Biochemist: The target is an archaeal 3,4-dihydroxy-2-butanone 4-phosphate synthase: MSDRPSTILSDAVLSLRQGRFVLIHDFDRRENETDMVIVAQHVTPDHVRAMRKDAGGLICVAIRFDIADKLGLPYMPDILKLASKEYPNLSELINSQASYGRSAFSISVNHRETFTGITDIDRATTIREIAKLCNLAMKGLDGVKDRFAKSFRSPGHVQLLIASEGLISERNGHTELSVYLAQLAGLIPVTVICEMLDDETHKSLLTPSAKEYAKKHHMPFVDGHDIESYFRAHMKGLV

The starting binder is a nanobody, numbered sequentially rather than by an antibody scheme: QVQLVESGGGLVQPGRSLRLSCAASGYTIDNLAMAWYRQAPGKQRELVASIFPGDYTQYADSVKGRFTISRDNGKNTVYLQMNSLKPEDTAVYYCNVLVFDYWGQGTQVTVSS

Modelled complex:
């Protein structure tokens, strides 16, 4: 056993396994944003509060493609396309896709046991119940589509995202980056991501400030280049 | 302390099959991301197959359709079923827990007439 490639992702994977946050910056040429990231199976109301107070973006649940498919989750543009048969103006909305590529957005949901759906407790409940159902789907439980339909309502206050089937090889958004990390960690590949915003500028929190936050709170900070480099090295056996 | 032990290698004729095992001790490998790599003398190590949570698998193009990675959580073991072996499959095969630098000693597979 001579020299081993050190893995730059080990701290992030260990943090996720311990139910703690990781910060993920995508790429300067993409959104150039840092998200607070945690695995959905470990989310508590305190985690939702931390994302609400310290990130301030949209709290989304990212789901690996095969699991989303088993739940029968559609992409939102596809839903709007069908609806445009009755509401023709919606066709123009789906023609104006974001310049940064195709949206990963699916539907938004609340778990039926929540009250308003928006509180830290209610969103944590919705997120944990999504992770539980996704775990059952991953294990091959029959009837997961029906369970999903009977357990949740839509629309809701937790936005679901569908990671591209090729993950890093197809897309490099926080959706794919976070799901890839969760599966490297051996966790249910369902993550919660929330954009970090700057209270002073009203814009995305800049990378130096996100790194300061990570250091202050003892959270790993991972760049999208680090994740992509590990993925490519793994595929080539250079790890 | 984590240990991975590969076994099941050997000398076989082209067209035959082998099943490699990677037994882990020191922790449970249930759902961890694992991979098989191989290295022939004088060549770079290359990925053969990987397995992720939910038995989600990926394969190198050179082995697709011939090799199958699987796991048995009850035995804390990952397998590589290698069918239709070719001389170019000759290598030392290693299992690895992804992201962590945990490697086994390797097991030699030699495919020749």
């Amino acid at each position: 056993m001579s020299d081993r490639p050190s893995t730059i992702l080990s701290d992030a994977v260990l943090s996720l396994r311990q139910g703690r946050f990781v910060l993920i910056h995508d790429f300067d040429r993409r959104e150039n944003e840092t998200d607070m990231v945690i695995v959905a199976q470990h989310v508590t109301p305190d985690h939702v509060r931390a994302m609400r107070k310290d990130a301030g973006g949209l709290i989304c649940v990212a789901i690996r493609f095969d699991i989303a498919d088993k739940l029968g989750l559609p992409y939102m543009p596809d839903i709007l396309k069908l609806a445009s048969k009755e509401y023709p103006n919606l066709s123009e909305l789906i023609n104006s896709q974001a310049s940064y590529g195709r949206s990963a957005f699916s539907i938004s949901v609340n778990h039926r046991e929540t009250f308003t759906g928006i509180t830290d407790i209610d969103r944590a409940t919705t997120i944990r119940e999504i992770a539980k159902l996704c775990n059952l789907a991953m294990k091959g439980l029959d009837g997961v589509k029906d369970r999903f339909a009977k357990s949740f309502r839509s629309p809701g206050h937790v936005q679901l995202l569908i990671a591209s089937e090729g993950l890093i090889s197809e897309r490099n958004g926080h959706t794919e980056l976070s799901v890839y990390l969760a599966q490297l960690a051996g966790l249910i590949p369902v993550t919660v991501i929330c954009e970090m915003l700057d209270d002073e500028t009203h814009k995305s929190l800049l990378t130096p400030s996100a790194k300061e936050y990570a250091k202050k709170h003892h959270m790993p900070f991972v760049d999208g280049h680090d994740i992509e480099s590990y993925f490519r090295a793994h595929m080539k056996g250079l790890v | 302390q984590v240990q991975l032990v590969e076994s099941g290698g050997g000398l076989v004729q082209p067209g035959r099959s082998l099943r490699l095992s990677c037994a882990a001790s020191g922790y449970t490998i249930d759902n961890l991301a694992m991979a098989w790599y191989r290295q022939a003398p004088g060549k770079q190590r290359e990925l053969v197959a990987s397995i992720f949570p939910g038995d989600y698998t990926q394969y190198a193009d050179s082995v697709k359709g011939r090799f199958t990675i699987s796991r048995d959580n009850g035995k804390n073991t990952v397998y590589l079923q290698m069918n239709s072996l070719k001389p170019e499959d000759t290598a030392v095969y290693y299992c690895n827990v992804l992201v962590f630098d945990y490697w086994g000693q390797g097991t030699q597979v030699t495919v020749s007439s």

All structures and binding outcomes here are computed predictions, not assay results.

Say we mutate the binder's alanine 33 to proline and proline 53 to valine. Gain, loss, or no real change in predicted binding?

Structural biologist: No real change, so the starting sequence remains our working design. In CDR1, Pro33 rests on target Leu184 as alanine does. In CDR2, Val53 keeps the backbone hydrogen bond to target Arg64 and the contact with Met138, while trading Gln183 and Gly186 for Pro189. Swapping these compact, nonpolar residues seems to change little.

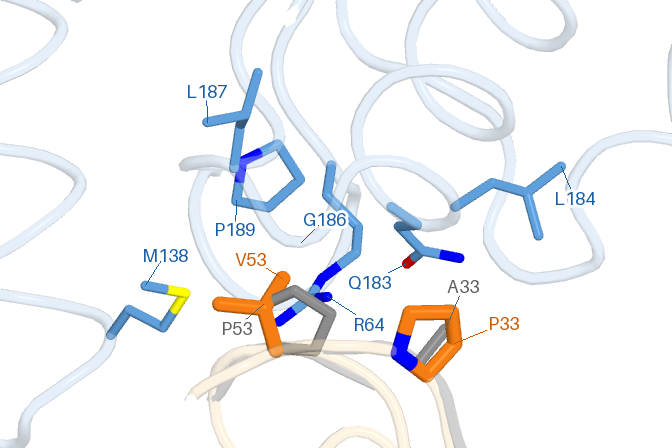
Proline 53 to valine and alanine 33 to proline, with old side chains gray, new ones orange, and target residues, including Arg64, Met138 and Leu184, blue. Here and below, any dashes link polar atoms that lie close in one sampled model; the discussion ignores those that don't recur across predictions.

Biochemist: Can leucine 32 to arginine, alanine 33 to glycine and proline 53 to leucine be regarded as beneficial?

Structural biologist: No, together they are predicted to be detrimental. Leu32 only grazes target Arg17, whereas Arg32 presses a like charge against it. Gly33 gives up most of the contact with target Leu184. Leu53 reaches target Leu187 and Ile188 but loses the Arg64 hydrogen bond, and the binder shifts. Repulsion and lost packing are both plausible causes.

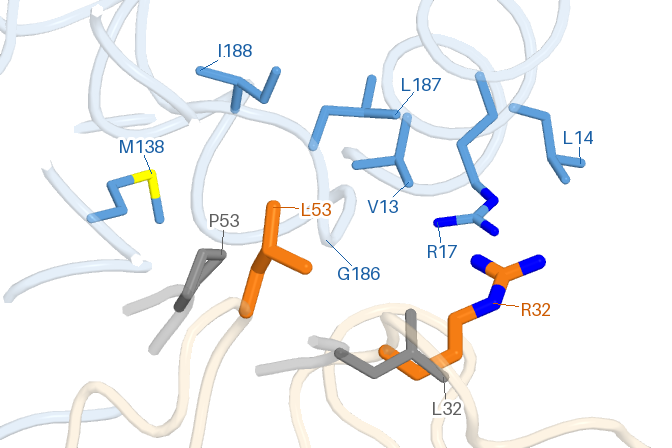
Proline 53 to leucine and leucine 32 to arginine, with target Arg17, Met138 and Ile188.

Biochemist: What are leucine 32 to tyrosine and phenylalanine 52 to leucine likely to do to binding?

Structural biologist: Likely diminish it greatly. In the working design, Phe52 of CDR2 lies against target Gln183. Leucine may be a poor substitute for that flat ring, or tyrosine may crowd position 32, but the variant cannot be placed reliably, so its contacts are unknown.

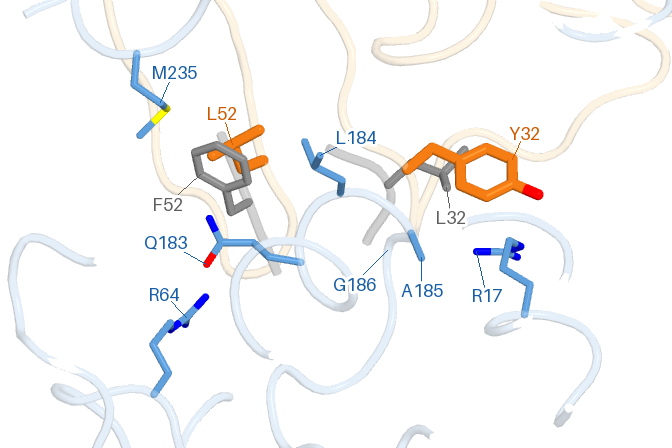
Leucine 32 to tyrosine and phenylalanine 52 to leucine, with target Arg17 and Gln183.

Biochemist: Is a design with asparagine 31 to leucine, phenylalanine 52 to tryptophan and valine 99 to leucine an improvement or a regression?

Structural biologist: A large predicted regression, with no dependable binding geometry. Val99 in CDR3 normally nestles among target Leu9, Ser10, Val13, Leu184 and Tyr230, its backbone hydrogen bonding to Thr7 and Tyr230. Leucine may not fit there, though the larger ring at 52 or the loss of polar Asn31 could also matter.

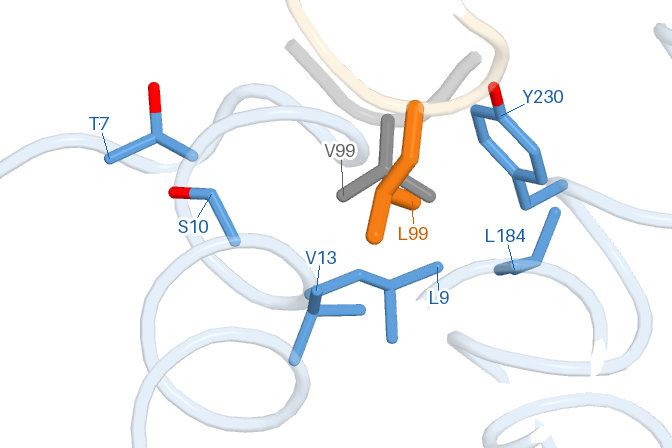
Valine 99 to leucine, with target Leu9, Val13, Leu184 and Tyr230.

Biochemist: What outcome do you expect from alanine 33 to methionine, glycine 54 to histidine and aspartate 101 to alanine?

Structural biologist: Binding is likely much impaired relative to the working design. Ala33 sits against target Leu184 and Gly54 skims Arg64 and Met138, so both may lack room for big side chains. Asp101's contact with target Arg4 is also at stake. No convincing complex emerges to separate these possibilities.

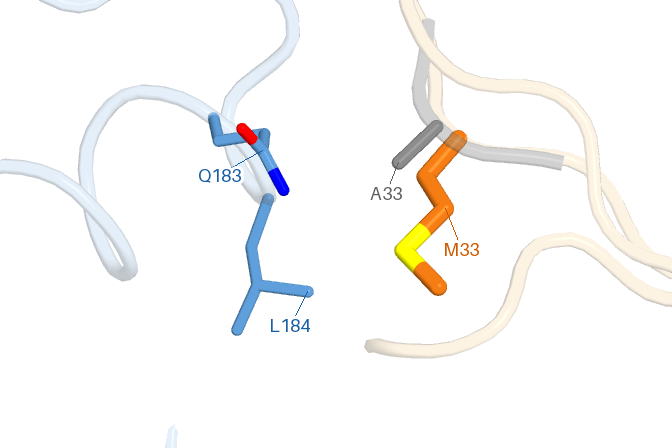
Alanine 33 to methionine, with target Gln183 and Leu184.

Biochemist: Which better describes a design with leucine 32 to glutamate, phenylalanine 52 to asparagine and tyrosine 56 to aspartate: a stronger binder or a weaker one?

Structural biologist: A far weaker one, by prediction, and its placement is uncertain. In the working design, Tyr56 leans on target Arg64 and Asp66 and hydrogen bonds to the Glu165 backbone. Replacing both CDR2 rings with short polar groups probably removes useful packing, and Asp56 might repel target Asp66. Glu32 cannot be judged separately.

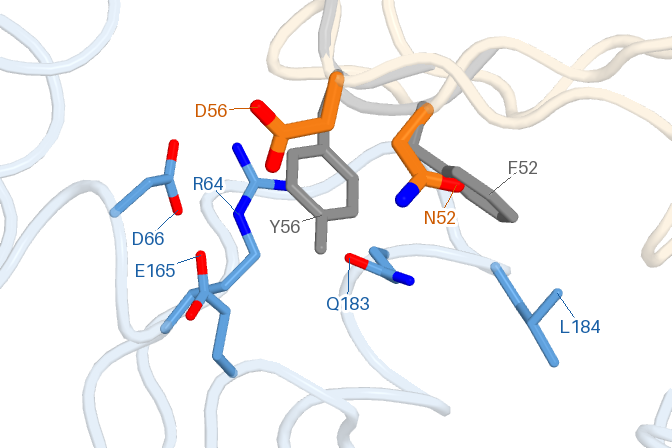
Tyrosine 56 to aspartate and phenylalanine 52 to asparagine, overlaid on the working design's pose, with target Arg64, Asp66 and Gln183.

Biochemist: Say we mutate proline 53 to alanine, glycine 54 to arginine and tyrosine 56 to isoleucine. Gain, loss, or no real change?

Structural biologist: A large predicted loss. Arg54 gains contact with target Met138, but Ala53 and Ile56 hardly reach the target, and the hydrogen bonds from both positions disappear. The binder shifts, pulling framework residues Tyr37, Arg45 and Leu47 out of contacts with target Gly237, Val239 and Met235. New contacts from binder Leu32 and Leu98 apparently cannot compensate.

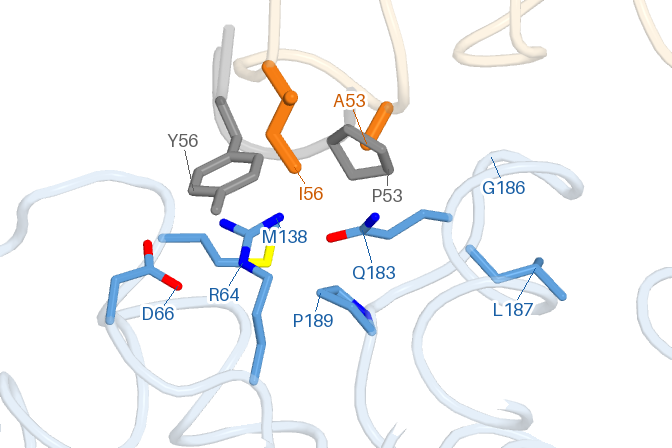
Proline 53 to alanine and tyrosine 56 to isoleucine, with target Arg64, Asp66, Met138 and Gln183.

Biochemist: Can phenylalanine 52 to isoleucine, glycine 54 to proline and leucine 98 to phenylalanine be considered beneficial?

Structural biologist: No, the set is computed to be highly detrimental, leaving no trustworthy pose. Leu98 in CDR3 ordinarily fits against target Leu184 and His234, where a ring may be too bulky. Proline could also distort CDR2, and Phe52 is again missing.

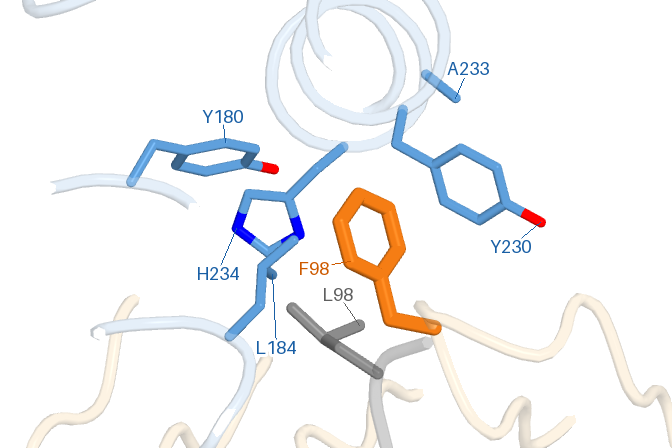
Leucine 98 to phenylalanine, with target Leu184, Tyr230 and His234.

Biochemist: What are proline 53 to tyrosine and phenylalanine 100 to glutamine likely to do to binding?

Structural biologist: Likely enhance it, and both enter the working design. Tyr53 gives up the backbone bond to target Arg64, but spreads across Met138, Gly186, Leu187 and Ile188 and hydrogen bonds to Asn135. A ring tipped with a hydroxyl suits this nonpolar patch with a polar edge. Gln100 merely brushes target Val13, where phenylalanine covers Ser10, Val13 and Leu14, and binder Tyr56 loses its bond to target Glu165. I infer that Tyr53 outweighs these losses, though it is not tested alone.

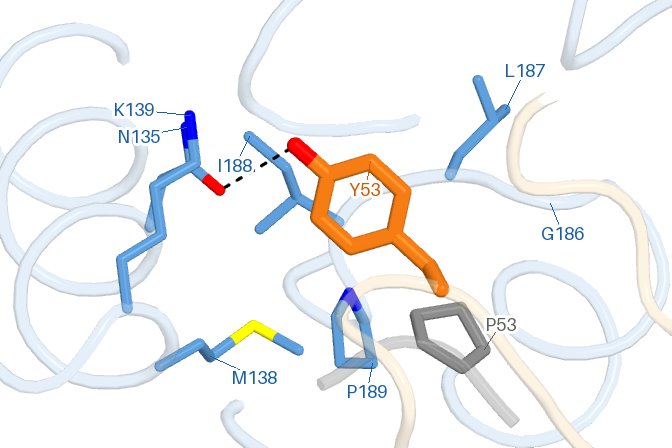
Proline 53 to tyrosine, with target Asn135, Met138 and Ile188.

Biochemist: Is adding tyrosine 27 to aspartate, glycine 54 to alanine and glutamine 100 to phenylalanine an improvement or a regression?

Structural biologist: A predicted improvement, and all three carry forward. The restored Phe100 again covers Ser10, Val13 and Leu14 on a target helix, and Ala54's methyl group settles against target Met138, which glycine scarcely meets. Both plausibly bury more nonpolar surface. Neither residue at CDR1 position 27 makes a lasting target contact.

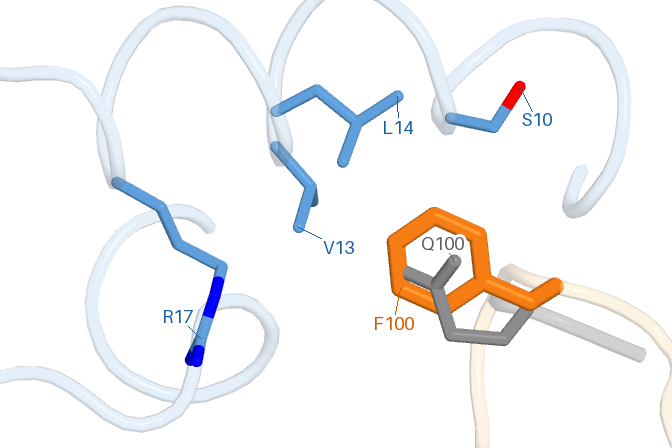
Glutamine 100 to phenylalanine, with target Ser10, Val13, Leu14 and Arg17.

Biochemist: What is the expected outcome of asparagine 31 to aspartate with tyrosine 53 to valine?

Structural biologist: Likely much impaired binding relative to the working design. Val53 touches the target loop around Gly186 but loses Asn135, Met138 and Ile188. Valine seems an adequate replacement for proline, yet too short to do tyrosine's job. Asp31 sits more closely against target Gly186, where its charge may also be costly.

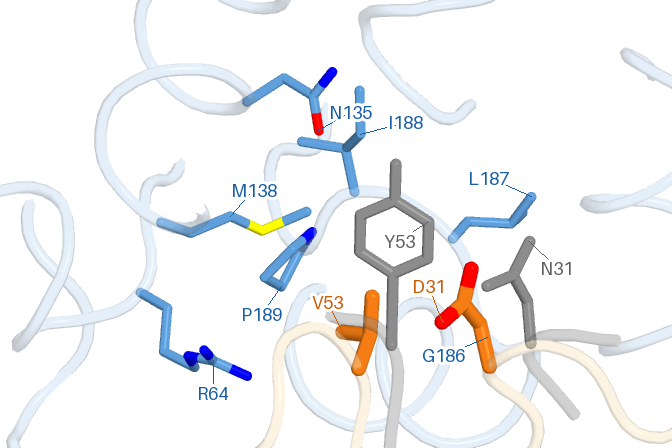
Tyrosine 53 to valine and asparagine 31 to aspartate, with target Asn135, Met138 and Gly186.

Biochemist: Do aspartate 27 to tyrosine, asparagine 31 to aspartate and tyrosine 53 to proline give a stronger binder or a weaker one?

Structural biologist: A much weaker one is predicted, without a reliable bound structure. Proline cannot supply Tyr53's reach or its hydrogen bond to target Asn135. Still, this design differs from the starting sequence only by Asp31 and Ala54, and the working design accommodates Ala54, so suspicion also falls on Asp31.

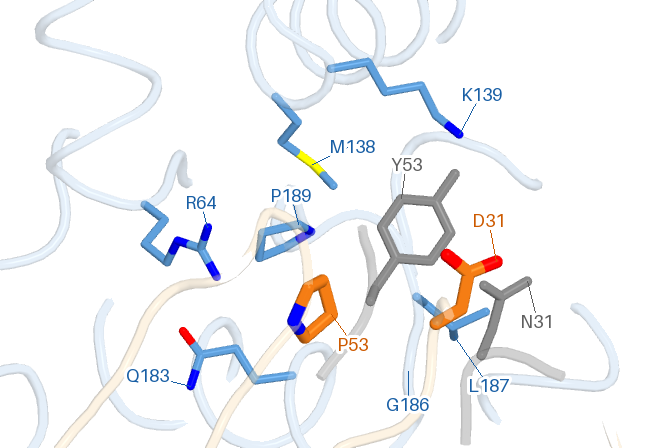
Tyrosine 53 to proline and asparagine 31 to aspartate, with target Arg64, Met138 and Gly186.

Biochemist: Say we mutate alanine 54 to isoleucine and tyrosine 56 to arginine. Gain, loss, or no real change?

Structural biologist: A large computed loss. Arg56 forms a salt bridge with target Asp66, but also puts positive charge beside Arg64, where tyrosine packs without that penalty. Ile54, although bigger than alanine, makes less contact with target Met138. CDR1 gains some contacts, while binder Tyr53, Leu98 and Val99 each lose some packing. The salt bridge apparently cannot cover these costs.

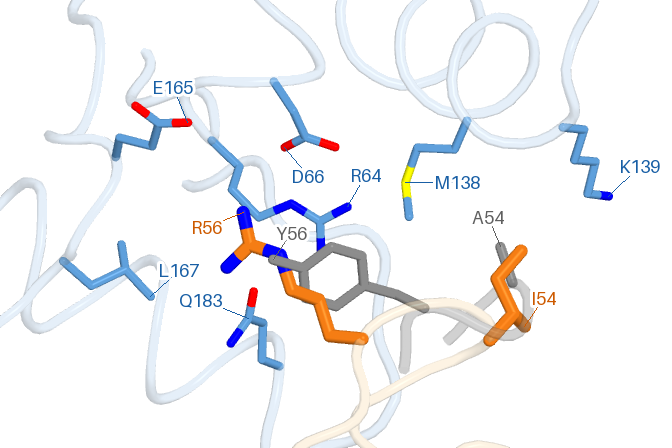
Tyrosine 56 to arginine and alanine 54 to isoleucine, with target Arg64, Asp66 and Met138.

Biochemist: Can aspartate 27 to tyrosine, leucine 32 to glutamate and alanine 33 to proline be regarded as beneficial?

Structural biologist: Yes, they are predicted to be beneficial, and all are kept. Glu32 turns a glancing contact with target Arg17 into a salt bridge. Pro33 keeps target Leu184, adds Gly186 and may stiffen CDR1. Tyr27 only grazes target Arg17, and binder Leu98 loses contact with target Leu184. Charge pairing is an attractive explanation, given the poorer Arg32 design, though nothing isolates it. The earlier Glu32 design may suffer instead from lacking Phe52 and Tyr56.

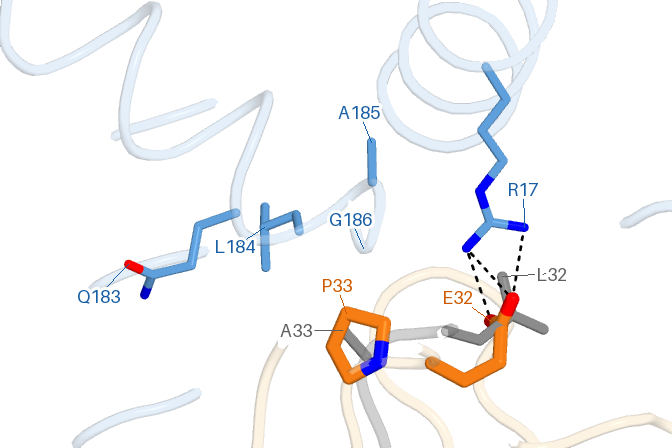
Alanine 33 to proline and leucine 32 to glutamate, with target Arg17, Leu184 and Gly186.

Biochemist: Which design is best overall?

Structural biologist: This one, with a confidently modelled interface and far better predicted binding than the start. Its net mutations are leucine 32 to glutamate, alanine 33 to proline, proline 53 to tyrosine and glycine 54 to alanine: QVQLVESGGGLVQPGRSLRLSCAASGYTIDNEPMAWYRQAPGKQRELVASIFYADYTQYADSVKGRFTISRDNGKNTVYLQMNSLKPEDTAVYYCNVLVFDYWGQGTQVTVSS

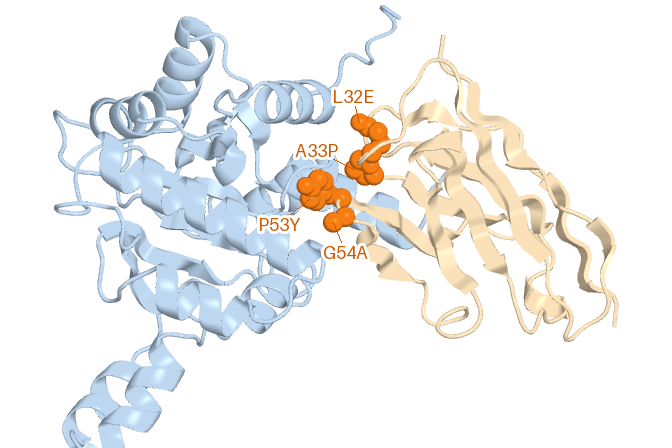
The whole final complex, with the target pale blue, the binder pale orange, and side chains that differ from the start as orange spheres.

Biochemist: So what does this target want from a binder?

Structural biologist: In CDR1, the predictions favor a negative charge at 32 facing target Arg17, and a compact nonpolar residue at 33 against Leu184. In CDR2, they favor phenylalanine at 52 on target Gln183, tyrosine at 53 spanning Asn135, Met138 and Ile188, alanine at 54 on Met138, and tyrosine at 56 against Arg64.

In CDR3, they favor hydrophobic side chains: Leu98 on target His234, Val99 among target Leu9, Val13 and Tyr230, and Phe100 over target Val13 and Leu14. In the framework, Tyr37 hydrogen bonds to target His234, and Leu47 rests on target His234 and Met235.

They disfavor designs that replace Phe52, Tyr53 or Tyr56, put arginine beside the target's arginines, carry aspartate at 31, or add much bulk at 33, 54, 98 or 99. Since every design changes several residues at once, these preferences remain inferences.